Scientist: The target is an SCP2 sterol-binding domain-containing protein from a Chloroflexota bacterium.

Target sequence: MAAPARPFWTTPTGTPGTMPEVVLASGDEASGLANMLGTLLAQNVERHPEKYRDFRKVNASVVFDITDLGSAVTLSFAGDTCTVHEGAVGRPRVRLRTDSATLMGMSQVRIGALGLPNYIDPAGRAVLQAMARGKLRIQGIRHLVTLNRVTRLFSVV

Starting binder sequence: SDELRRARHYAPLVDAALAQRRRRRGDDEDDEEDEEDARALRTFARLLRAGDLPGIARFVAAN

Colleague: Every structure and every effect on binding here is a computational prediction, not a measurement.

Scientist: What does N63Q do, at the binder's C-terminus?

Colleague: Computed binding goes down. Asn63 rests against target Arg142 and hydrogen-bonds through its own backbone to target His143, while glutamine only grazes them. The amide is kept, so the extra length probably spoils the fit.

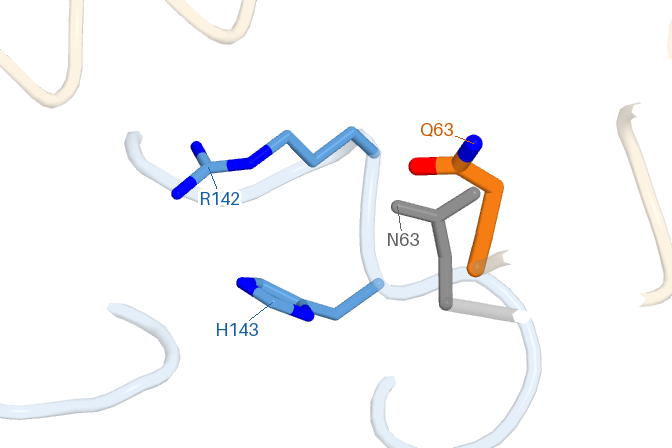
N63Q beside target Arg142 and His143, with the old side chain gray, the new one orange and target residues blue. Dashes in these pictures mark polar contacts in a single prediction; only those that persist from model to model count as bonds in the text.

Scientist: How about Q20L, in the binder's first helix?

Colleague: That lowers computed binding relative to the start. Gln20 lies against target Arg137 and hydrogen-bonds to the backbone of target Ile138. Leucine touches target Ala132 instead, and its side chain cannot hydrogen-bond, which may be the cost.

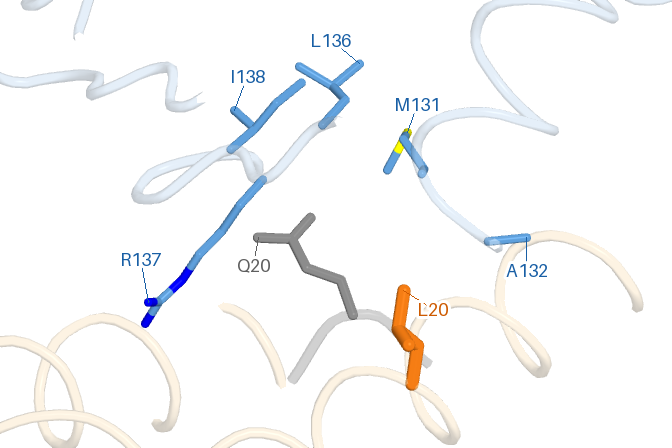
Q20L near target Met131, Ala132, Arg137 and Ile138.

Scientist: And H9N+D37E, with one edit in each of the first two helices?

Colleague: Computed binding falls sharply, and the candidate cannot be placed reliably. In the starting binder, His9 touches target Leu116, Pro117 and Tyr119. Binder Asp37 hydrogen-bonds to the target backbone at Gly140, Ile141 and Arg142, and forms a salt bridge with that arginine. A longer glutamate might overshoot this loop, but the two edits' effects cannot be separated.

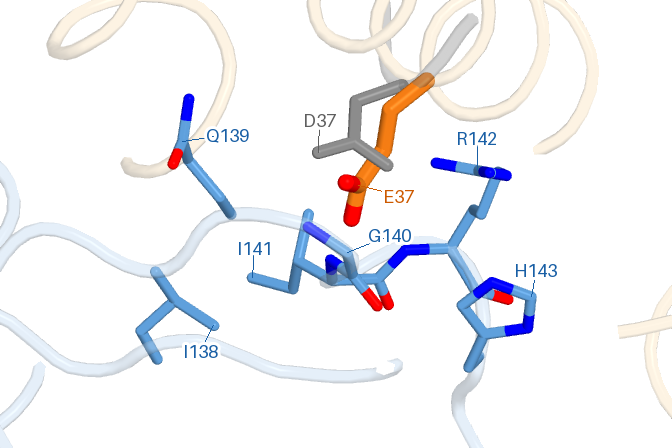
D37E laid onto the earlier design's pose, beside target residues Ile138 to His143.

Scientist: What happens with L13A?

Colleague: There is a large drop in computed binding, again without a trustworthy pose. Leu13 reaches from the first helix into a hydrophobic patch formed by target Tyr119, Leu128, Met131 and Ile141. Alanine is presumably too small to cover it.

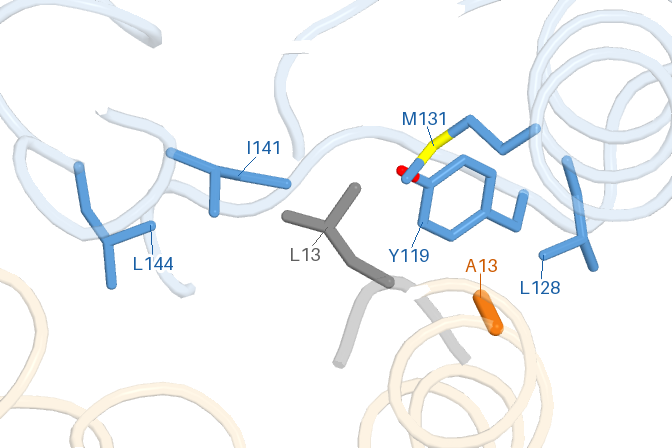
L13A among target Tyr119, Leu128, Met131 and Ile141.

Scientist: What about L41F, in the second helix?

Colleague: Computed binding goes down, so the starting design stays. Leu41 touches target Ile141, and phenylalanine also reaches target Arg142 and Leu144. However, binder Tyr10 loses target Leu116, and binder Asp30 loses target Gln139. The ring may gain its contacts by disturbing the fit elsewhere.

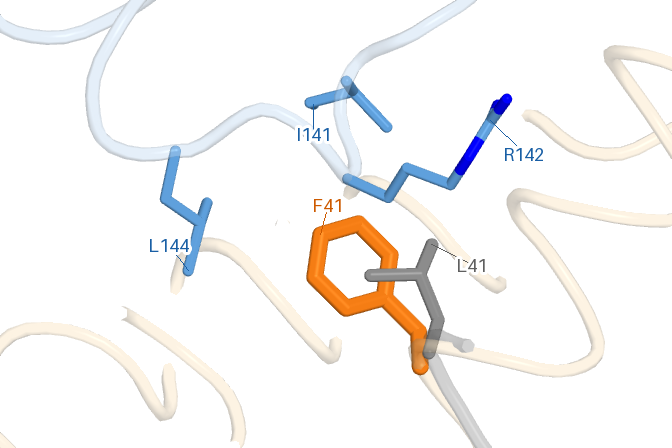
L41F beside target Ile141, Arg142 and Leu144.

Scientist: How does A19V fare, in the first helix?

Colleague: Computed binding goes up, making this the best design so far. Ala19 has no consistent target contact, whereas valine meets target Ala132, whose backbone also gains a hydrogen bond from binder Arg23. A somewhat larger hydrophobic group seems to close a gap.

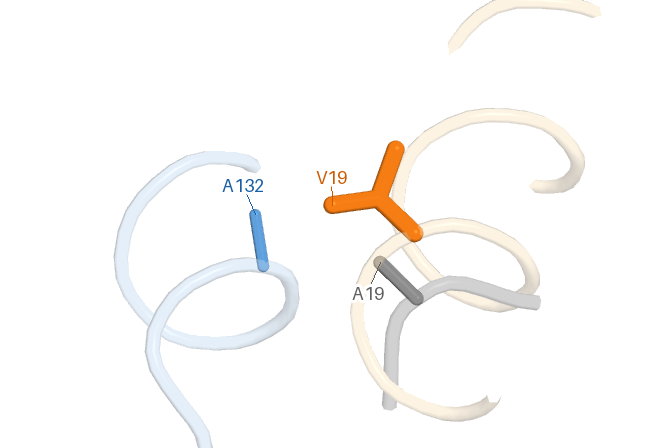
A19V next to target Ala132.

Scientist: With A19V carried forward, what does N63R do?

Colleague: It leaves computed binding about level and is not kept. Arginine still touches target Arg142, trades the hydrogen bond to target His143 for one to the Arg142 backbone, and reaches target Leu144. The binder shifts, its Tyr10 gaining contacts as its Arg6 and His9 lose some, so the changes may cancel.

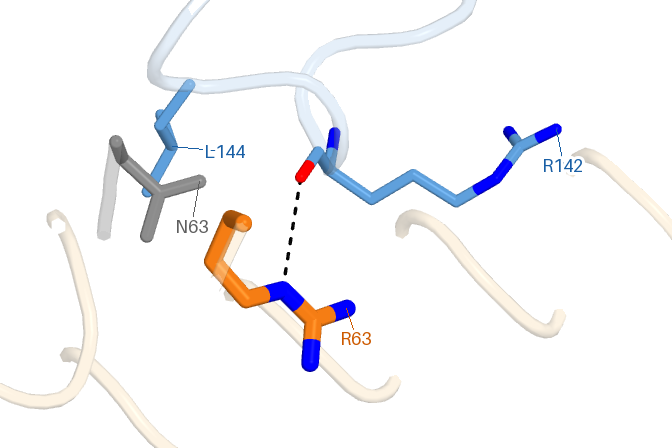
N63R near target Arg142 and Leu144, with the old binder laid onto the new pose.

Scientist: And the pair H9Q+A57L?

Colleague: Together they raise computed binding, and both are carried forward. His9 touches target Leu116 and Tyr119 and hydrogen-bonds to the backbone of target Pro117, while glutamine keeps only Leu116. Position 57, in the binder's third helix, has no lasting target contact before or after. The contacts don't explain the gain, and neither edit can take the credit alone.

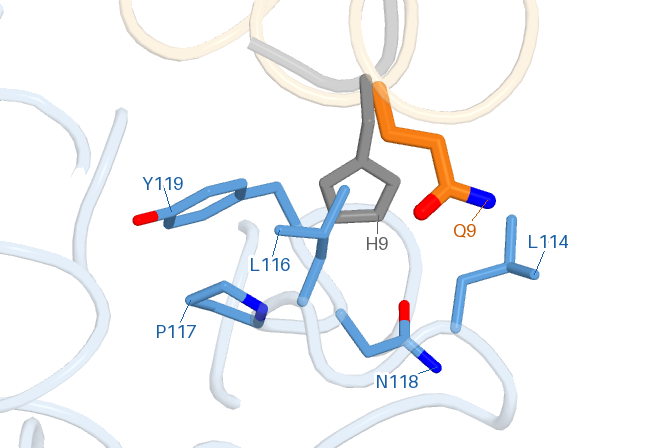
H9Q beside target Leu116, Pro117 and Tyr119.

Scientist: What comes of E33D, in the second helix?

Colleague: Computed binding goes down against the best design so far. Both acids form a salt bridge with target Arg142, but only glutamate also lies against target Gln139. That suggests reach matters here as well as charge.

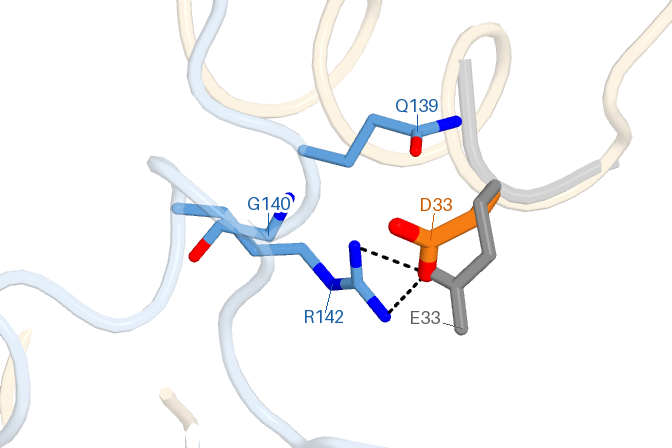
E33D near target Gln139, Gly140 and Arg142.

Scientist: How about R6M+Q20F, both in the first helix?

Colleague: This candidate's computed binding drops. Methionine keeps Arg6's contacts with target Leu114 and Leu116. Binder Gln20 now hydrogen-bonds to the target backbone at Met131 and Leu136, and phenylalanine gives that up to rest on target Ala132 and Gly134. The lost bonds are a plausible cause, though the pair cannot establish it.

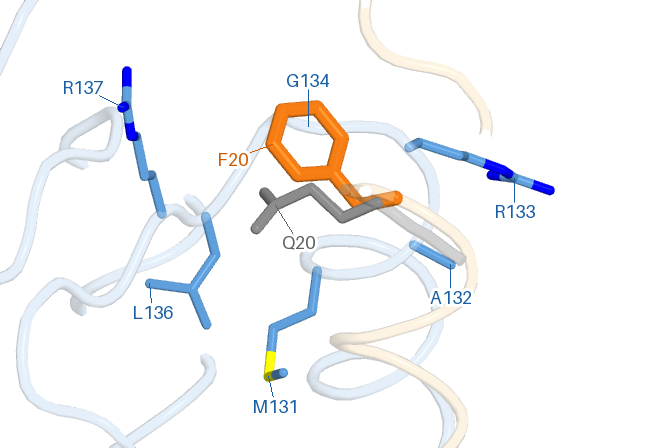
Q20F near target Met131, Ala132, Gly134 and Leu136.

Scientist: What does Q9G do?

Colleague: Computed binding rises, and Gly9 joins the best design so far. Glutamine's contact with target Leu116 mostly disappears, and binder Leu13 loses target Leu128. But binder Asp2, Tyr10 and Pro12 gain packing against target Leu114, Asn148 and Tyr119, respectively. Glycine usually destabilizes a helix, yet here removing the side chain may let its neighbors settle against the target.

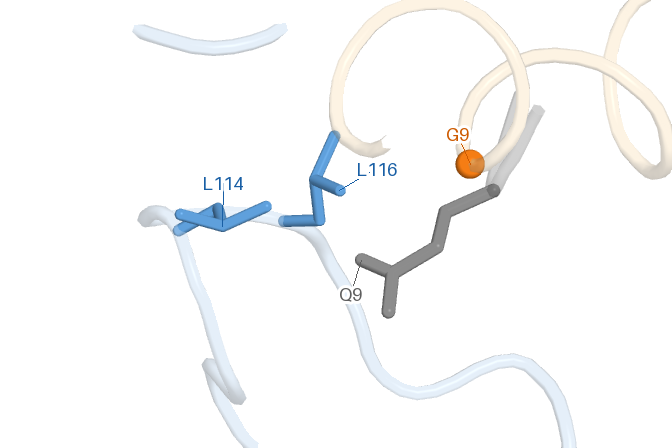
Q9G beside target Leu114 and Leu116.

Scientist: And A40V, in the second helix?

Colleague: It sends computed binding far down. Alanine and valine both touch target Arg142, but with valine, binder Asn63 loses its contact with that arginine. Several binder residues gather around it, so there may be little room for a branched side chain.

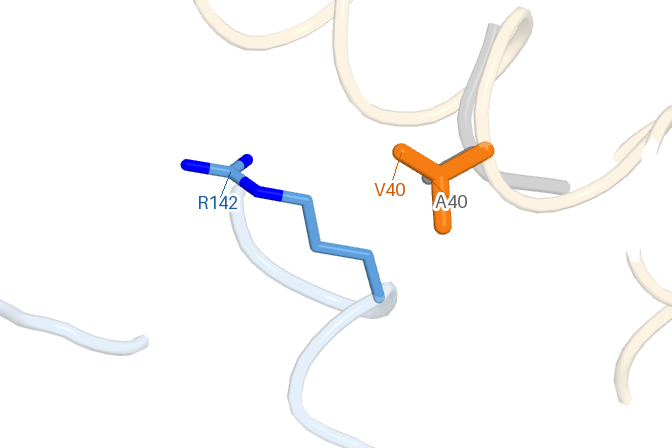
A40V next to target Arg142.

Scientist: What about R21L, in the first helix?

Colleague: Computed binding hardly moves, so Arg21 stays. Arginine only brushes target Ile138 and Ile141, and leucine finds no regular partner. A few contacts change elsewhere, but this position appears peripheral.

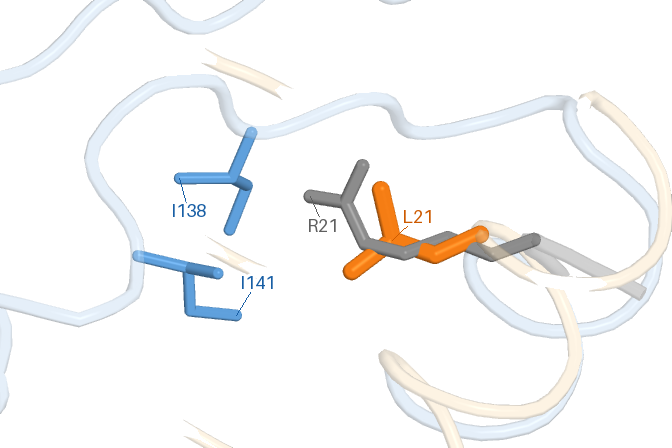
R21L near target Ile138 and Ile141.

Scientist: How does R6L fare?

Colleague: Computed binding is essentially unchanged, and the edit is not kept. Leucine preserves the packing on target Leu114 and Leu116 while losing arginine's hydrogen bond to the Leu114 backbone. The nonpolar part of arginine probably does most of the work.

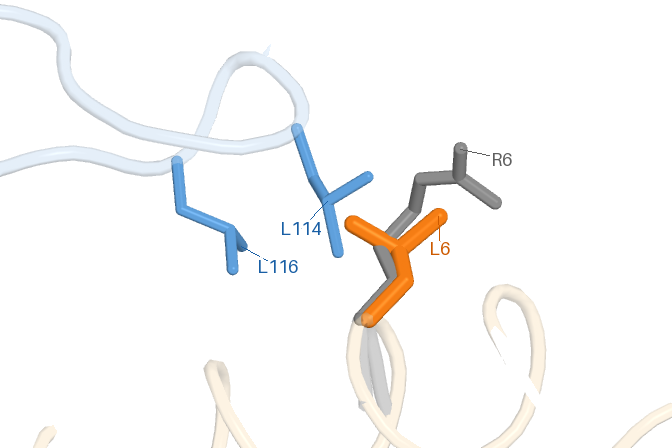
R6L beside target Leu114 and Leu116.

Scientist: What does Q20F do by itself?

Colleague: Computed binding goes down steeply. The ring still touches target Met131 and Ala132, but glutamine's hydrogen bonds to the target backbone at Met131 and Leu136 vanish. The pose also moves, and binder Asp2 and Arg6 lose contacts around target Leu114 and Leu116. Together with Q20L, this suggests that hydrophobic contact cannot replace a polar anchor here.

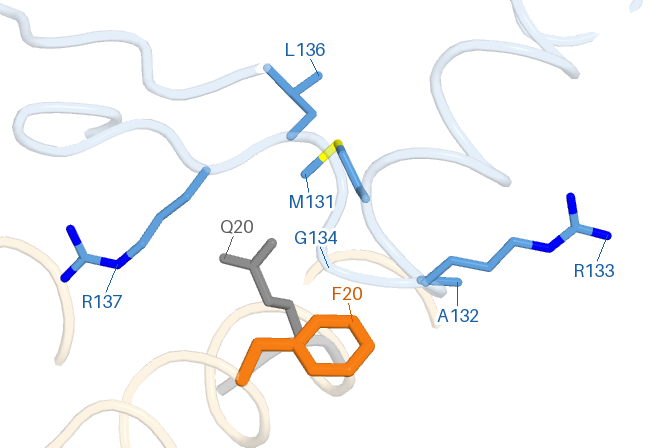
Q20F among target Met131, Ala132, Gly134 and Leu136.

Scientist: And R6L+A40V?

Colleague: The pair brings a large fall in computed binding. Leu6 keeps target Leu116 but loses target Leu114. Val40 still touches target Arg142, which binder Asn63 again loses. Since R6L alone is about neutral and A40V alone is very costly, valine is the likely cause.

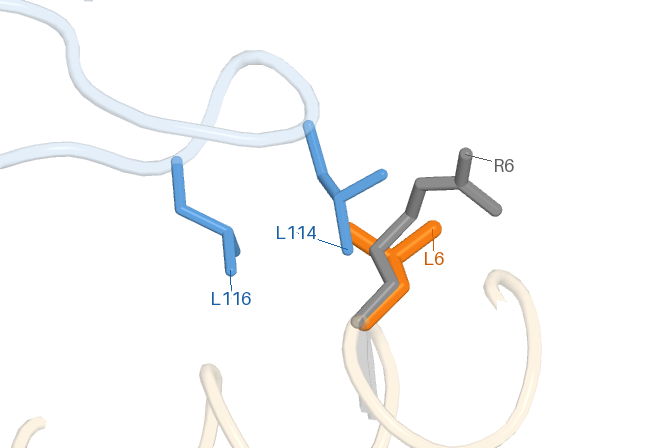
R6L, from the paired edit, beside target Leu114 and Leu116.

Scientist: Which design is best overall?

Colleague: The one carrying H9G+A19V+A57L, whose computed binding is far above the start, with a confidently predicted interface.

Final binder sequence: SDELRRARGYAPLVDAALVQRRRRRGDDEDDEEDEEDARALRTFARLLRAGDLPGILRFVAAN

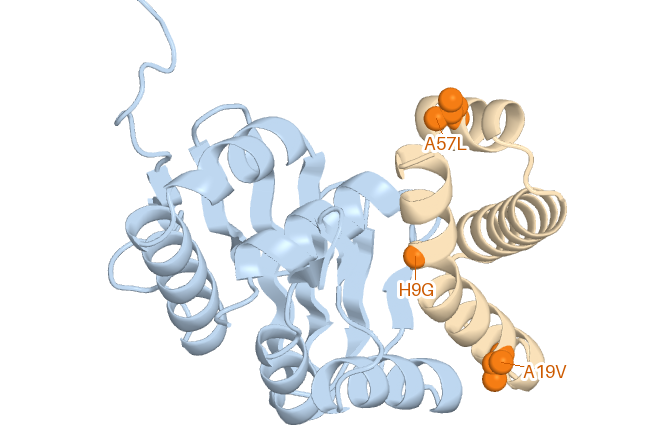
The final complex, with the target pale blue, the binder pale orange and the side chains that differ from the start as orange spheres.

Scientist: So what does this target want from a binder?

Colleague: The predictions favor a hydrophobic face spread across two helices. Binder Leu13 covers target Tyr119, Met131 and Ile141, and seems to need its bulk. Binder Tyr10, Leu41 and Phe44 extend that face over target Leu116, Ile141 and Leu144, though Tyr10 and Phe44 are never varied. Valine is favored at binder position 19 and glycine at 9, while position 6 accepts arginine or leucine.

They also favor well-placed polar groups: binder Gln20 and Asp37 hydrogen-bonding to the target backbone, and acids facing the target's arginines, with glutamate preferred to aspartate at binder position 33. They disfavor leucine or phenylalanine at binder position 20, alanine at 13, valine in place of the small Ala40, phenylalanine at 41, glutamine at 63, and the pair H9N+D37E.